Ranking nanobody variants against fluorescence recovery protein

The target was bacterial fluorescence recovery protein.

Target sequence: MQHSTWTEAEKKIARRVFNAALQRELVQVMAEFKRRAAGASDPDDMWSVQEYLAETRRQIDTKYDFRYSQLLIVFGRLLRENSIEEGDLSGLSDEKLRYVRSVASL

Starting nanobody (VHH), numbered sequentially rather than by an antibody scheme: EVQLVESGGGLVQPGGSLTLSCAASGFTFSLSVMAWYRQAPGKKRELVAAIGRFASAKYMDSVKGRFTISRDNAKNSVYLQMNSLRAEDTAVYYCARRDPEDDYKLSWGQGTLVTVSS

Predicted complex (target, then binder):
Amino acid sequence: MQHSTWTEAEKKIARRVFNAALQRELVQVMAEFKRRAAGASDPDDMWSVQEYLAETRRQIDTKYDFRYSQLLIVFGRLLRENSIEEGDLSGLSDEKLRYVRSVASL
Amino acid sequence: EVQLVESGGGLVQPGGSLTLSCAASGFTFSLSVMAWYRQAPGKKRELVAAIGRFASAKYMDSVKGRFTISRDNAKNSVYLQMNSLRAEDTAVYYCARRDPEDDYKLSWGQGTLVTVSS
Repeated sequence: MQHSTWTEAEKKIARRVFNAALQRELVQVMAEFKRRAAGASDPDDMWSVQEYLAETRRQIDTKYDFRYSQLLIVFGRLLRENSIEEGDLSGLSDEKLRYVRSVASL
Repeated sequence: EVQLVESGGGLVQPGGSLTLSCAASGFTFSLSVMAWYRQAPGKKRELVAAIGRFASAKYMDSVKGRFTISRDNAKNSVYLQMNSLRAEDTAVYYCARRDPEDDYKLSWGQGTLVTVSS
């Protein structure tokens, strides 16, 4: 796959969409944390919640890779998951939008 | 302009401890993967520890259990706590930032010297 050049306007769009998707995912993680904490009845449940948070933190750090070489892959995954809409990426070049769609169809 | 300024290096006896600090500016620190590298005389610069934006950390095997990388996004700072220091840890330690625009490029600080000697 060839890498595309990012304009300053495209970088602003990418940062906005990336951060918004990340914040929405963190809201979901918070909700899941609260459900697990509310259901904790044994001391071992505390350690299970800790393990969940540690693994979730690692997964988010891996998934949200803010390098311009990786961003179209990140957005393709987010589009496949319905975490963003293609319209959120309006202003990226047609070449970039096509690549995002192709990643999303995998 | 990306700036990384290391501090906290010095002379310490084997078994001692040091805390290295790196003050960062000129980029969005909270979105960045940060790392510490070190370079001993006559050796290649090597990764010591890396830390993700949510503070997930990775370590080279020889420092696991002895070194701890941490970050404070409010202060745009990354730290390396070094405990149980050994002579082999003697090196110039560099704070590094992965360049989001070039996968083959790191931004470096000027380094801080750590000497472990009796």

All structures and binding outcomes here were predicted by computer, and none was measured.

The first mutant carried F54->L in CDR2. The phenylalanine lay against the target's L22, L26, R57, I60 and D61, and its backbone hydrogen-bonded to R57 and D61. The mutant ranked better and became the incumbent, the design on which further edits were built. Leucine gave up L22 and the bond to R57 but kept the rest. The contacts alone did not explain the gain, though a branched side chain may have fitted this helical surface more easily than a flat ring.

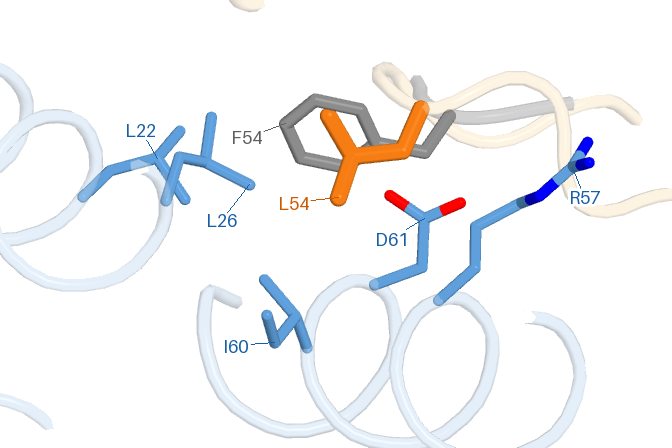
F54->L beside target L22, L26, R57, I60 and D61, with the old side chain gray, the new one orange and target residues blue. Only one of the repeated predictions is pictured each time, with dashes for its possible hydrogen bonds; the discussion ignores those that don't recur across predictions.

Next came R53->L, one position over, where arginine had offered only a backbone hydrogen bond to the target's D61. The modelled interface improved greatly, and the edit joined L54 in the incumbent. Leucine kept that bond and settled against the target's F18. Placing a nonpolar side chain by an aromatic ring, with no charge to strip of water, was a plausible source of the gain.

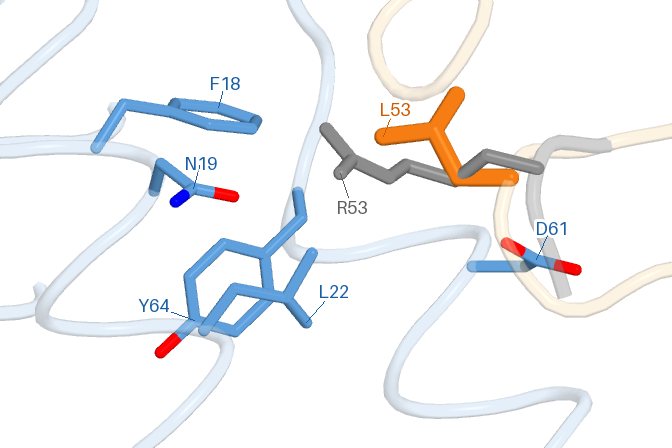
R53->L with target F18, N19, L22, D61 and Y64.

L54->Y replaced a leucine that, in this incumbent, touched the target's L26, R57, I60 and D61 and had backbone bonds to R57 and D61. By the model, the mutant was far less likely to bind. Tyrosine retained only the L26 contact and the bond to D61, suggesting that its rigid, hydroxyl-tipped ring could not sit where leucine had.

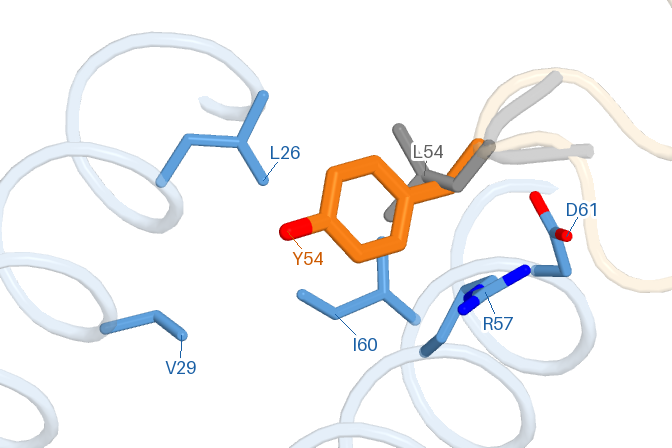
L54->Y among target L26, V29, R57, I60 and D61.

L53->F changed the leucine that rested on the target's F18 and bonded through its backbone to D61. It ranked far worse, so leucine stayed. Phenylalanine kept the bond but met the target's L22 and Y64 instead of F18. Elsewhere, binder L31 lost target R15, and binder L54 stopped leaning on target R57. The ring probably needed a different space and disturbed its neighbours in reaching it.

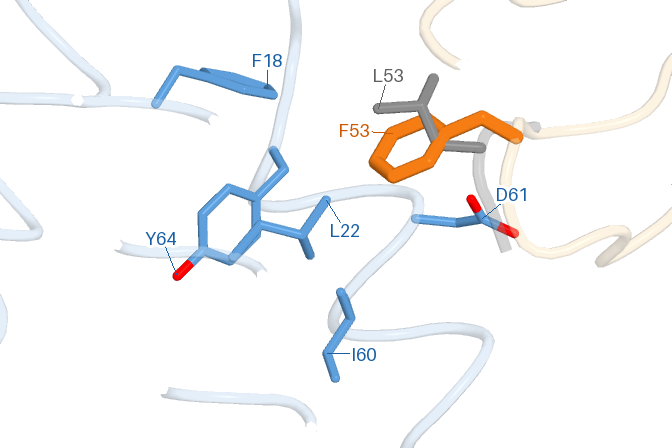
L53->F near target F18, L22, I60, D61 and Y64.

With L54->W, tryptophan took over from the leucine seated among the target's L26, R57, I60 and D61. The modelled interface deteriorated, and the edit was dropped. The indole reached the target's V29 and no longer lay against D61, although both backbone bonds survived and binder A55 gained one to D61. Shape seemed to matter more than size, since tryptophan cost less than the smaller tyrosine.

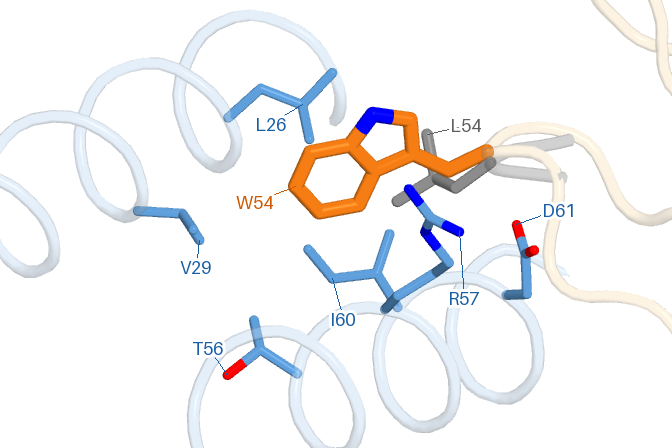
L54->W with target L26, V29, T56, R57, I60 and D61.

L53->K and L54->E came together, replacing the leucine on the target's F18 and the one on its L26, R57, I60 and D61. This mutant ranked far worse and was discarded. The model could not place it on the target with confidence, so there were no reliable new contacts to read. Charges on a largely hydrophobic patch were a likely problem, but neither edit could be blamed individually.

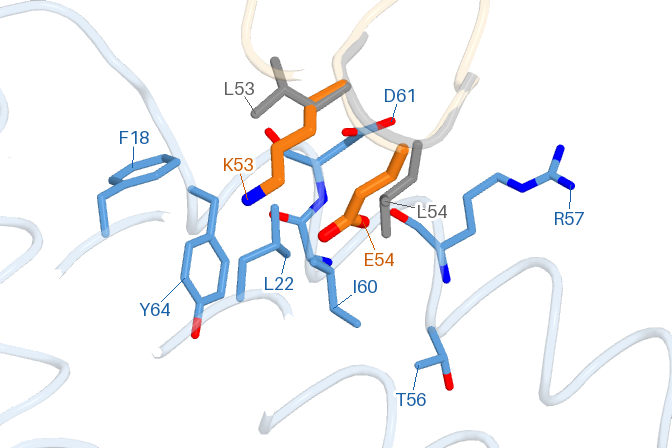
L53->K and L54->E laid onto the incumbent's pose, with target F18, L22, T56, R57, I60, D61 and Y64.

In CDR3, P100->E altered a proline that touched the target's F66 and Y68 and shared a backbone-to-backbone hydrogen bond with Y68. The model rated the mutant less likely to bind. Glutamate preserved all of this, and binder D103 additionally pressed against target R67, so the contacts gave no explanation. Proline restricts its own backbone and may have helped hold the loop in shape.

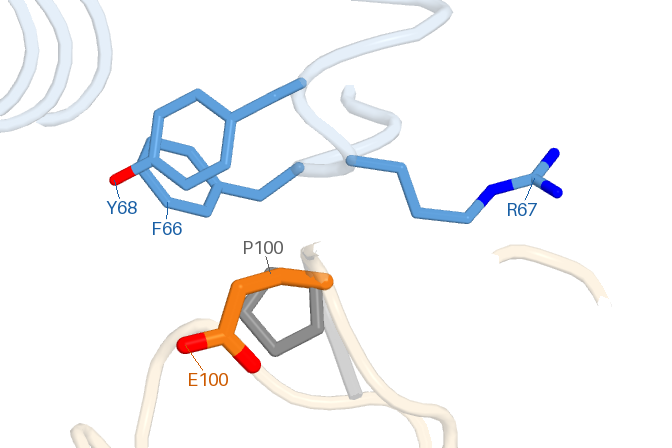
P100->E beside target F66, R67 and Y68.

E101->W exchanged a glutamate that formed a salt bridge with the target's K11 and leaned on Y68. It ranked worse than the incumbent. Tryptophan spread across the target's W6, K11, F66, Y68 and L71, but the salt bridge was gone. Binder R98 also lost its bridge to target D65 and its packing with R67, and binder P100 no longer rested on Y68. The broader nonpolar contact apparently did not repay those losses.

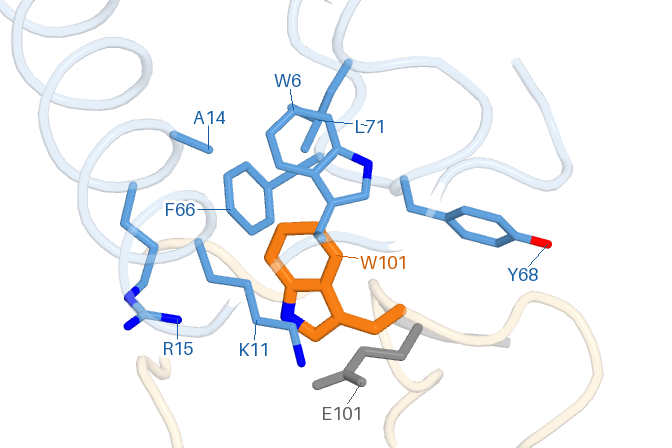
E101->W among target W6, K11, A14, R15, F66, Y68 and L71.

The next edit was D103->Y, at an aspartate that made a salt bridge with the target's R67 and a hydrogen bond to S69. The modelled interface deteriorated sharply. Tyrosine made neither interaction and merely grazed R67. A bulky neutral ring was presumably a poor substitute for a short carboxylate that could serve both partners at once.

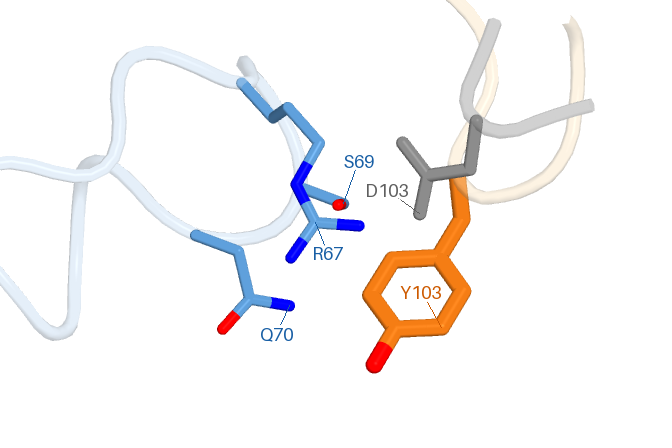
D103->Y with target R67, S69 and Q70.

R98->I replaced an arginine that paired with the target's D65 while lying against the similarly charged R67. The mutant was less likely to bind, by the model. Isoleucine only brushed R67 and could not form the salt bridge, although binder D103 picked up some packing with R67. Arginine's attraction to D65 probably outweighed any repulsion from the nearby positive charge.

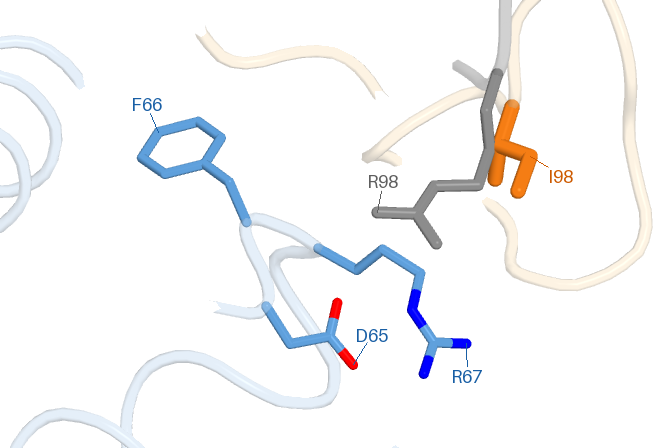
R98->I near target D65, F66 and R67.

D103->Q put an amide in place of the aspartate that held the target's R67 and S69. It ranked worse, and the incumbent's CDR3 remained as it had started. Glutamine lay along R67 and hydrogen-bonded to it, without the salt bridge or the S69 bond. That remaining polar contact may explain why the penalty was milder than with tyrosine.

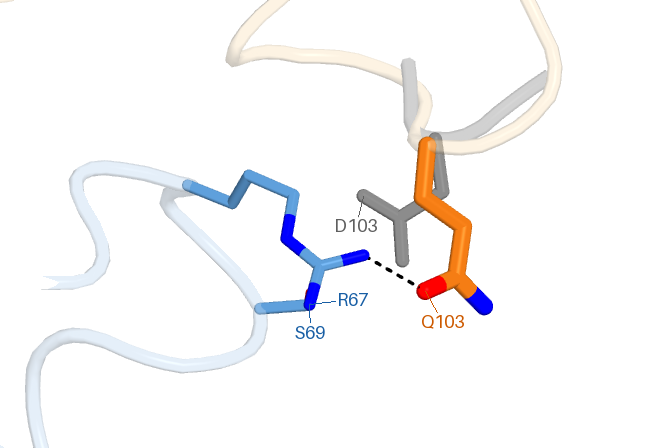
D103->Q beside target R67 and S69.

Back in CDR2, L54->H was combined with S56->I. The leucine had touched the target's L26, R57, I60 and D61, while the serine touched R57 and D61 and hydrogen-bonded to D61 through both backbone and side chain. The model made this mutant far less likely to bind. Histidine kept its backbone bonds and contacted the target's L22, L26 and I60. Isoleucine met R57, R58 and D61 but made neither of serine's bonds. The missing hydroxyl, the polar ring on a greasy patch, or both could have been responsible.

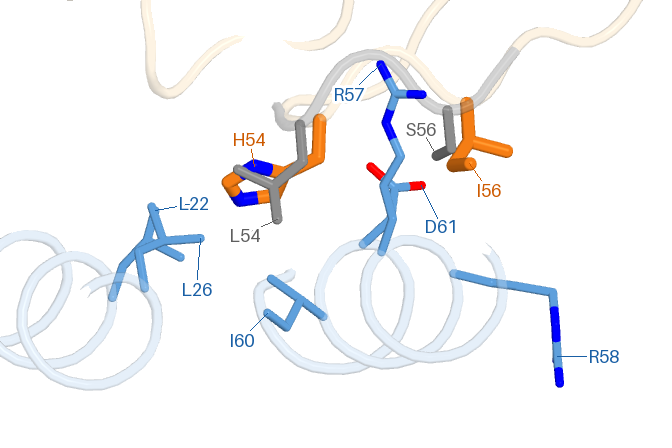
L54->H and S56->I with target L22, L26, R57, R58, I60 and D61.

E101->D shortened the acid that paired with the target's K11 and touched Y68. The ranking was essentially unchanged, and the incumbent kept glutamate. Aspartate made the same salt bridge and the same Y68 contact, which suggested that charge mattered more here than exact reach.

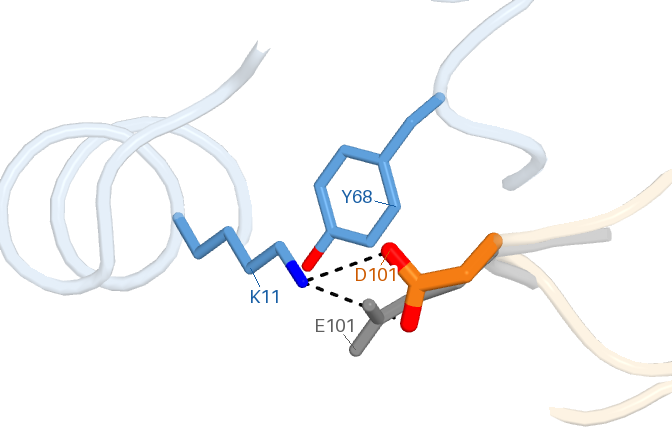
E101->D beside target K11 and Y68.

Another mutant paired L53->R with S56->T, changing the leucine on the target's F18 and the serine that touched R57 and hydrogen-bonded to D61. The modelled interface deteriorated, and the pair was set aside. Threonine preserved the D61 bonds and touched target R58 in place of R57. Arginine kept its backbone bond and this time reached F18, so merely touching that ring could not account for leucine's advantage. The earlier comparison at position 53 pointed to the returning charge, though this mutant did not separate the edits.

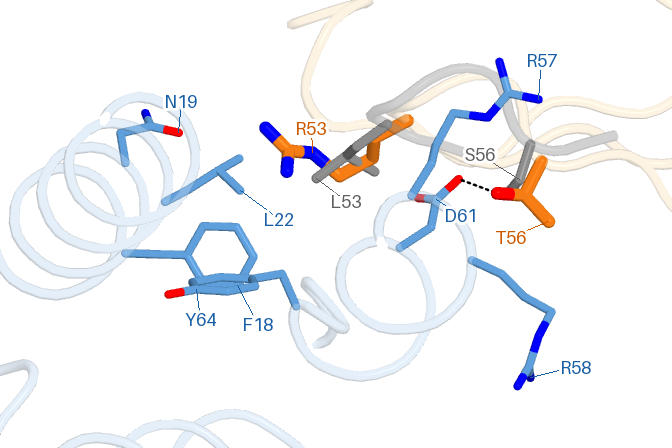
L53->R and S56->T with target F18, N19, L22, R57, R58, D61 and Y64.

P100->L swapped out the proline that sat against the target's F66 and Y68. The mutant ranked worse. Leucine kept both contacts and the backbone bond to Y68, and binder D103 gained packing with target R67, just as with glutamate. A charged and a nonpolar replacement had now behaved alike, supporting the idea that proline contributed through loop geometry.

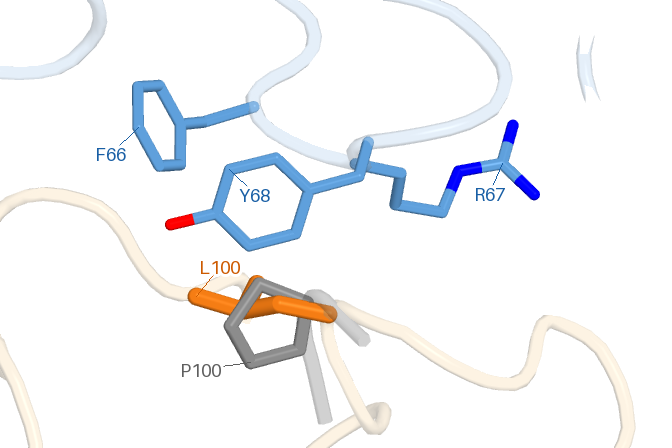
P100->L near target F66, R67 and Y68.

L54->F restored the starting residue where leucine contacted the target's L26, R57, I60 and D61, now with binder L53 alongside. Binding became less likely, by the model. Phenylalanine held both backbone bonds and touched L26, R57 and I60, but no longer nestled against D61. Leucine had thus beaten it with either arginine or leucine at position 53, consistent with a better aliphatic fit.

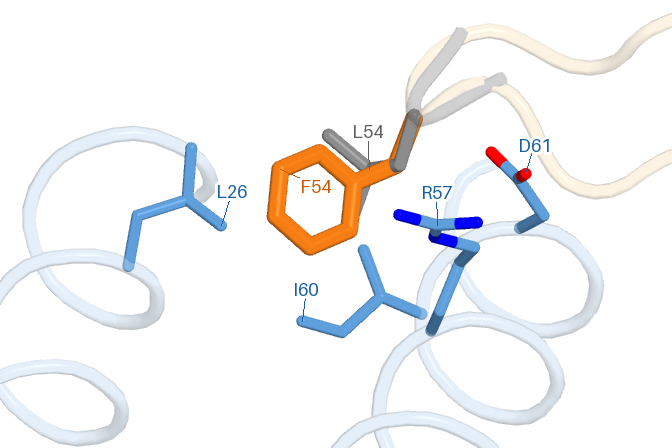
L54->F among target L26, R57, I60 and D61.

L31->I in CDR1 arrived with A55->D in CDR2. The leucine had touched the target's R15, F18 and F66, whereas the alanine only skimmed R57 and D61. The mutant ranked worse, and neither edit was kept. Isoleucine held F18 and F66 but lost R15, and aspartate stayed at the fringe. Branching nearer the backbone may have hurt the fit at 31, or the new acid may have been repelled by target D61.

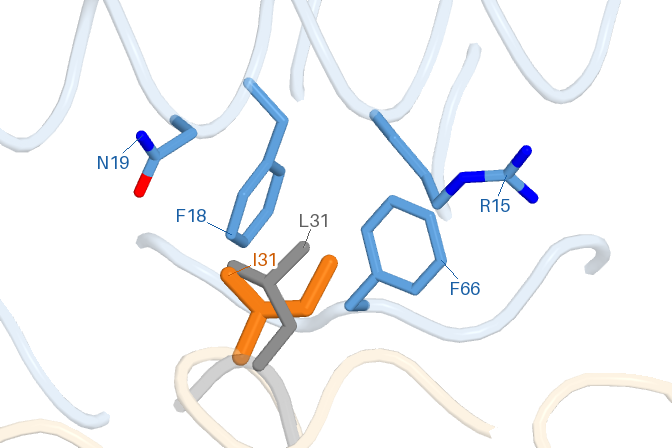
L31->I with target R15, F18, N19 and F66.

G52->K was then tried with S56->T. The glycine had made scant contact with the target's D61, while the serine hydrogen-bonded to it and also touched R57. The modelled interface improved, and both edits entered the incumbent. Lysine lay against D61, and threonine kept the D61 contact and both bonds while giving up R57. Added packing and a positive charge near that acid might have helped, but no salt bridge appeared, and neither edit was tested alone.

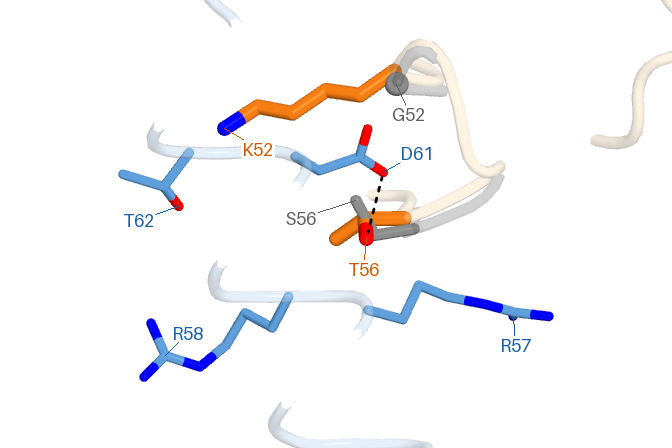
G52->K and S56->T beside target R57, R58, D61 and T62.

That mutant was the best overall. It carried G52->K, R53->L, F54->L and S56->T, ranked far better than the start, and had a confidently predicted interface.

Final sequence: EVQLVESGGGLVQPGGSLTLSCAASGFTFSLSVMAWYRQAPGKKRELVAAIKLLATAKYMDSVKGRFTISRDNAKNSVYLQMNSLRAEDTAVYYCARRDPEDDYKLSWGQGTLVTVSS

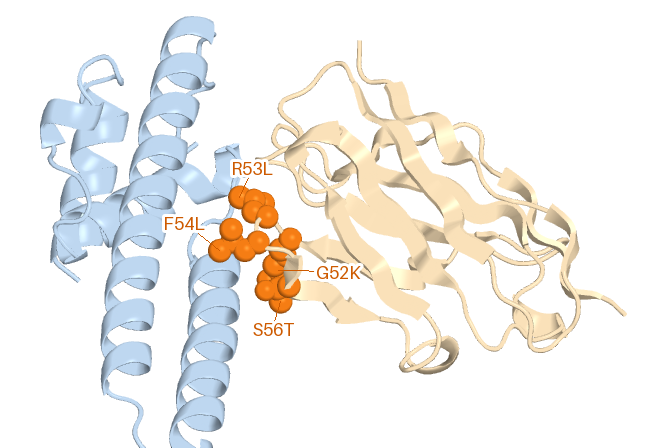
The whole final complex, with the target pale blue, the binder pale orange and side chains that differ from the start as orange spheres.

For this target, the predictions favored a CDR2 with moderately sized aliphatic side chains: binder L53 against target F18, and binder L54 against target L26, R57, I60 and D61. They also favored surrounding the target's D61 with backbone hydrogen bonds and a small hydroxyl residue at binder position 56, with K52 and T56 supported only as a pair. In CDR1, L31 covered the target's R15, F18 and F66.

In CDR3, the predictions favored proline at 100 against the target's F66 and Y68, flanked by complementary charges. These were arginine at 98 for target D65, either acid at 101 for target K11, and aspartate at 103 for target R67 and S69.

The things to avoid, by the model, were aromatic rings at binder positions 53 and 54, arginine at 53, charging both positions together, replacing P100, and trading a CDR3 salt bridge for a neutral side chain, even one that touched more of the target.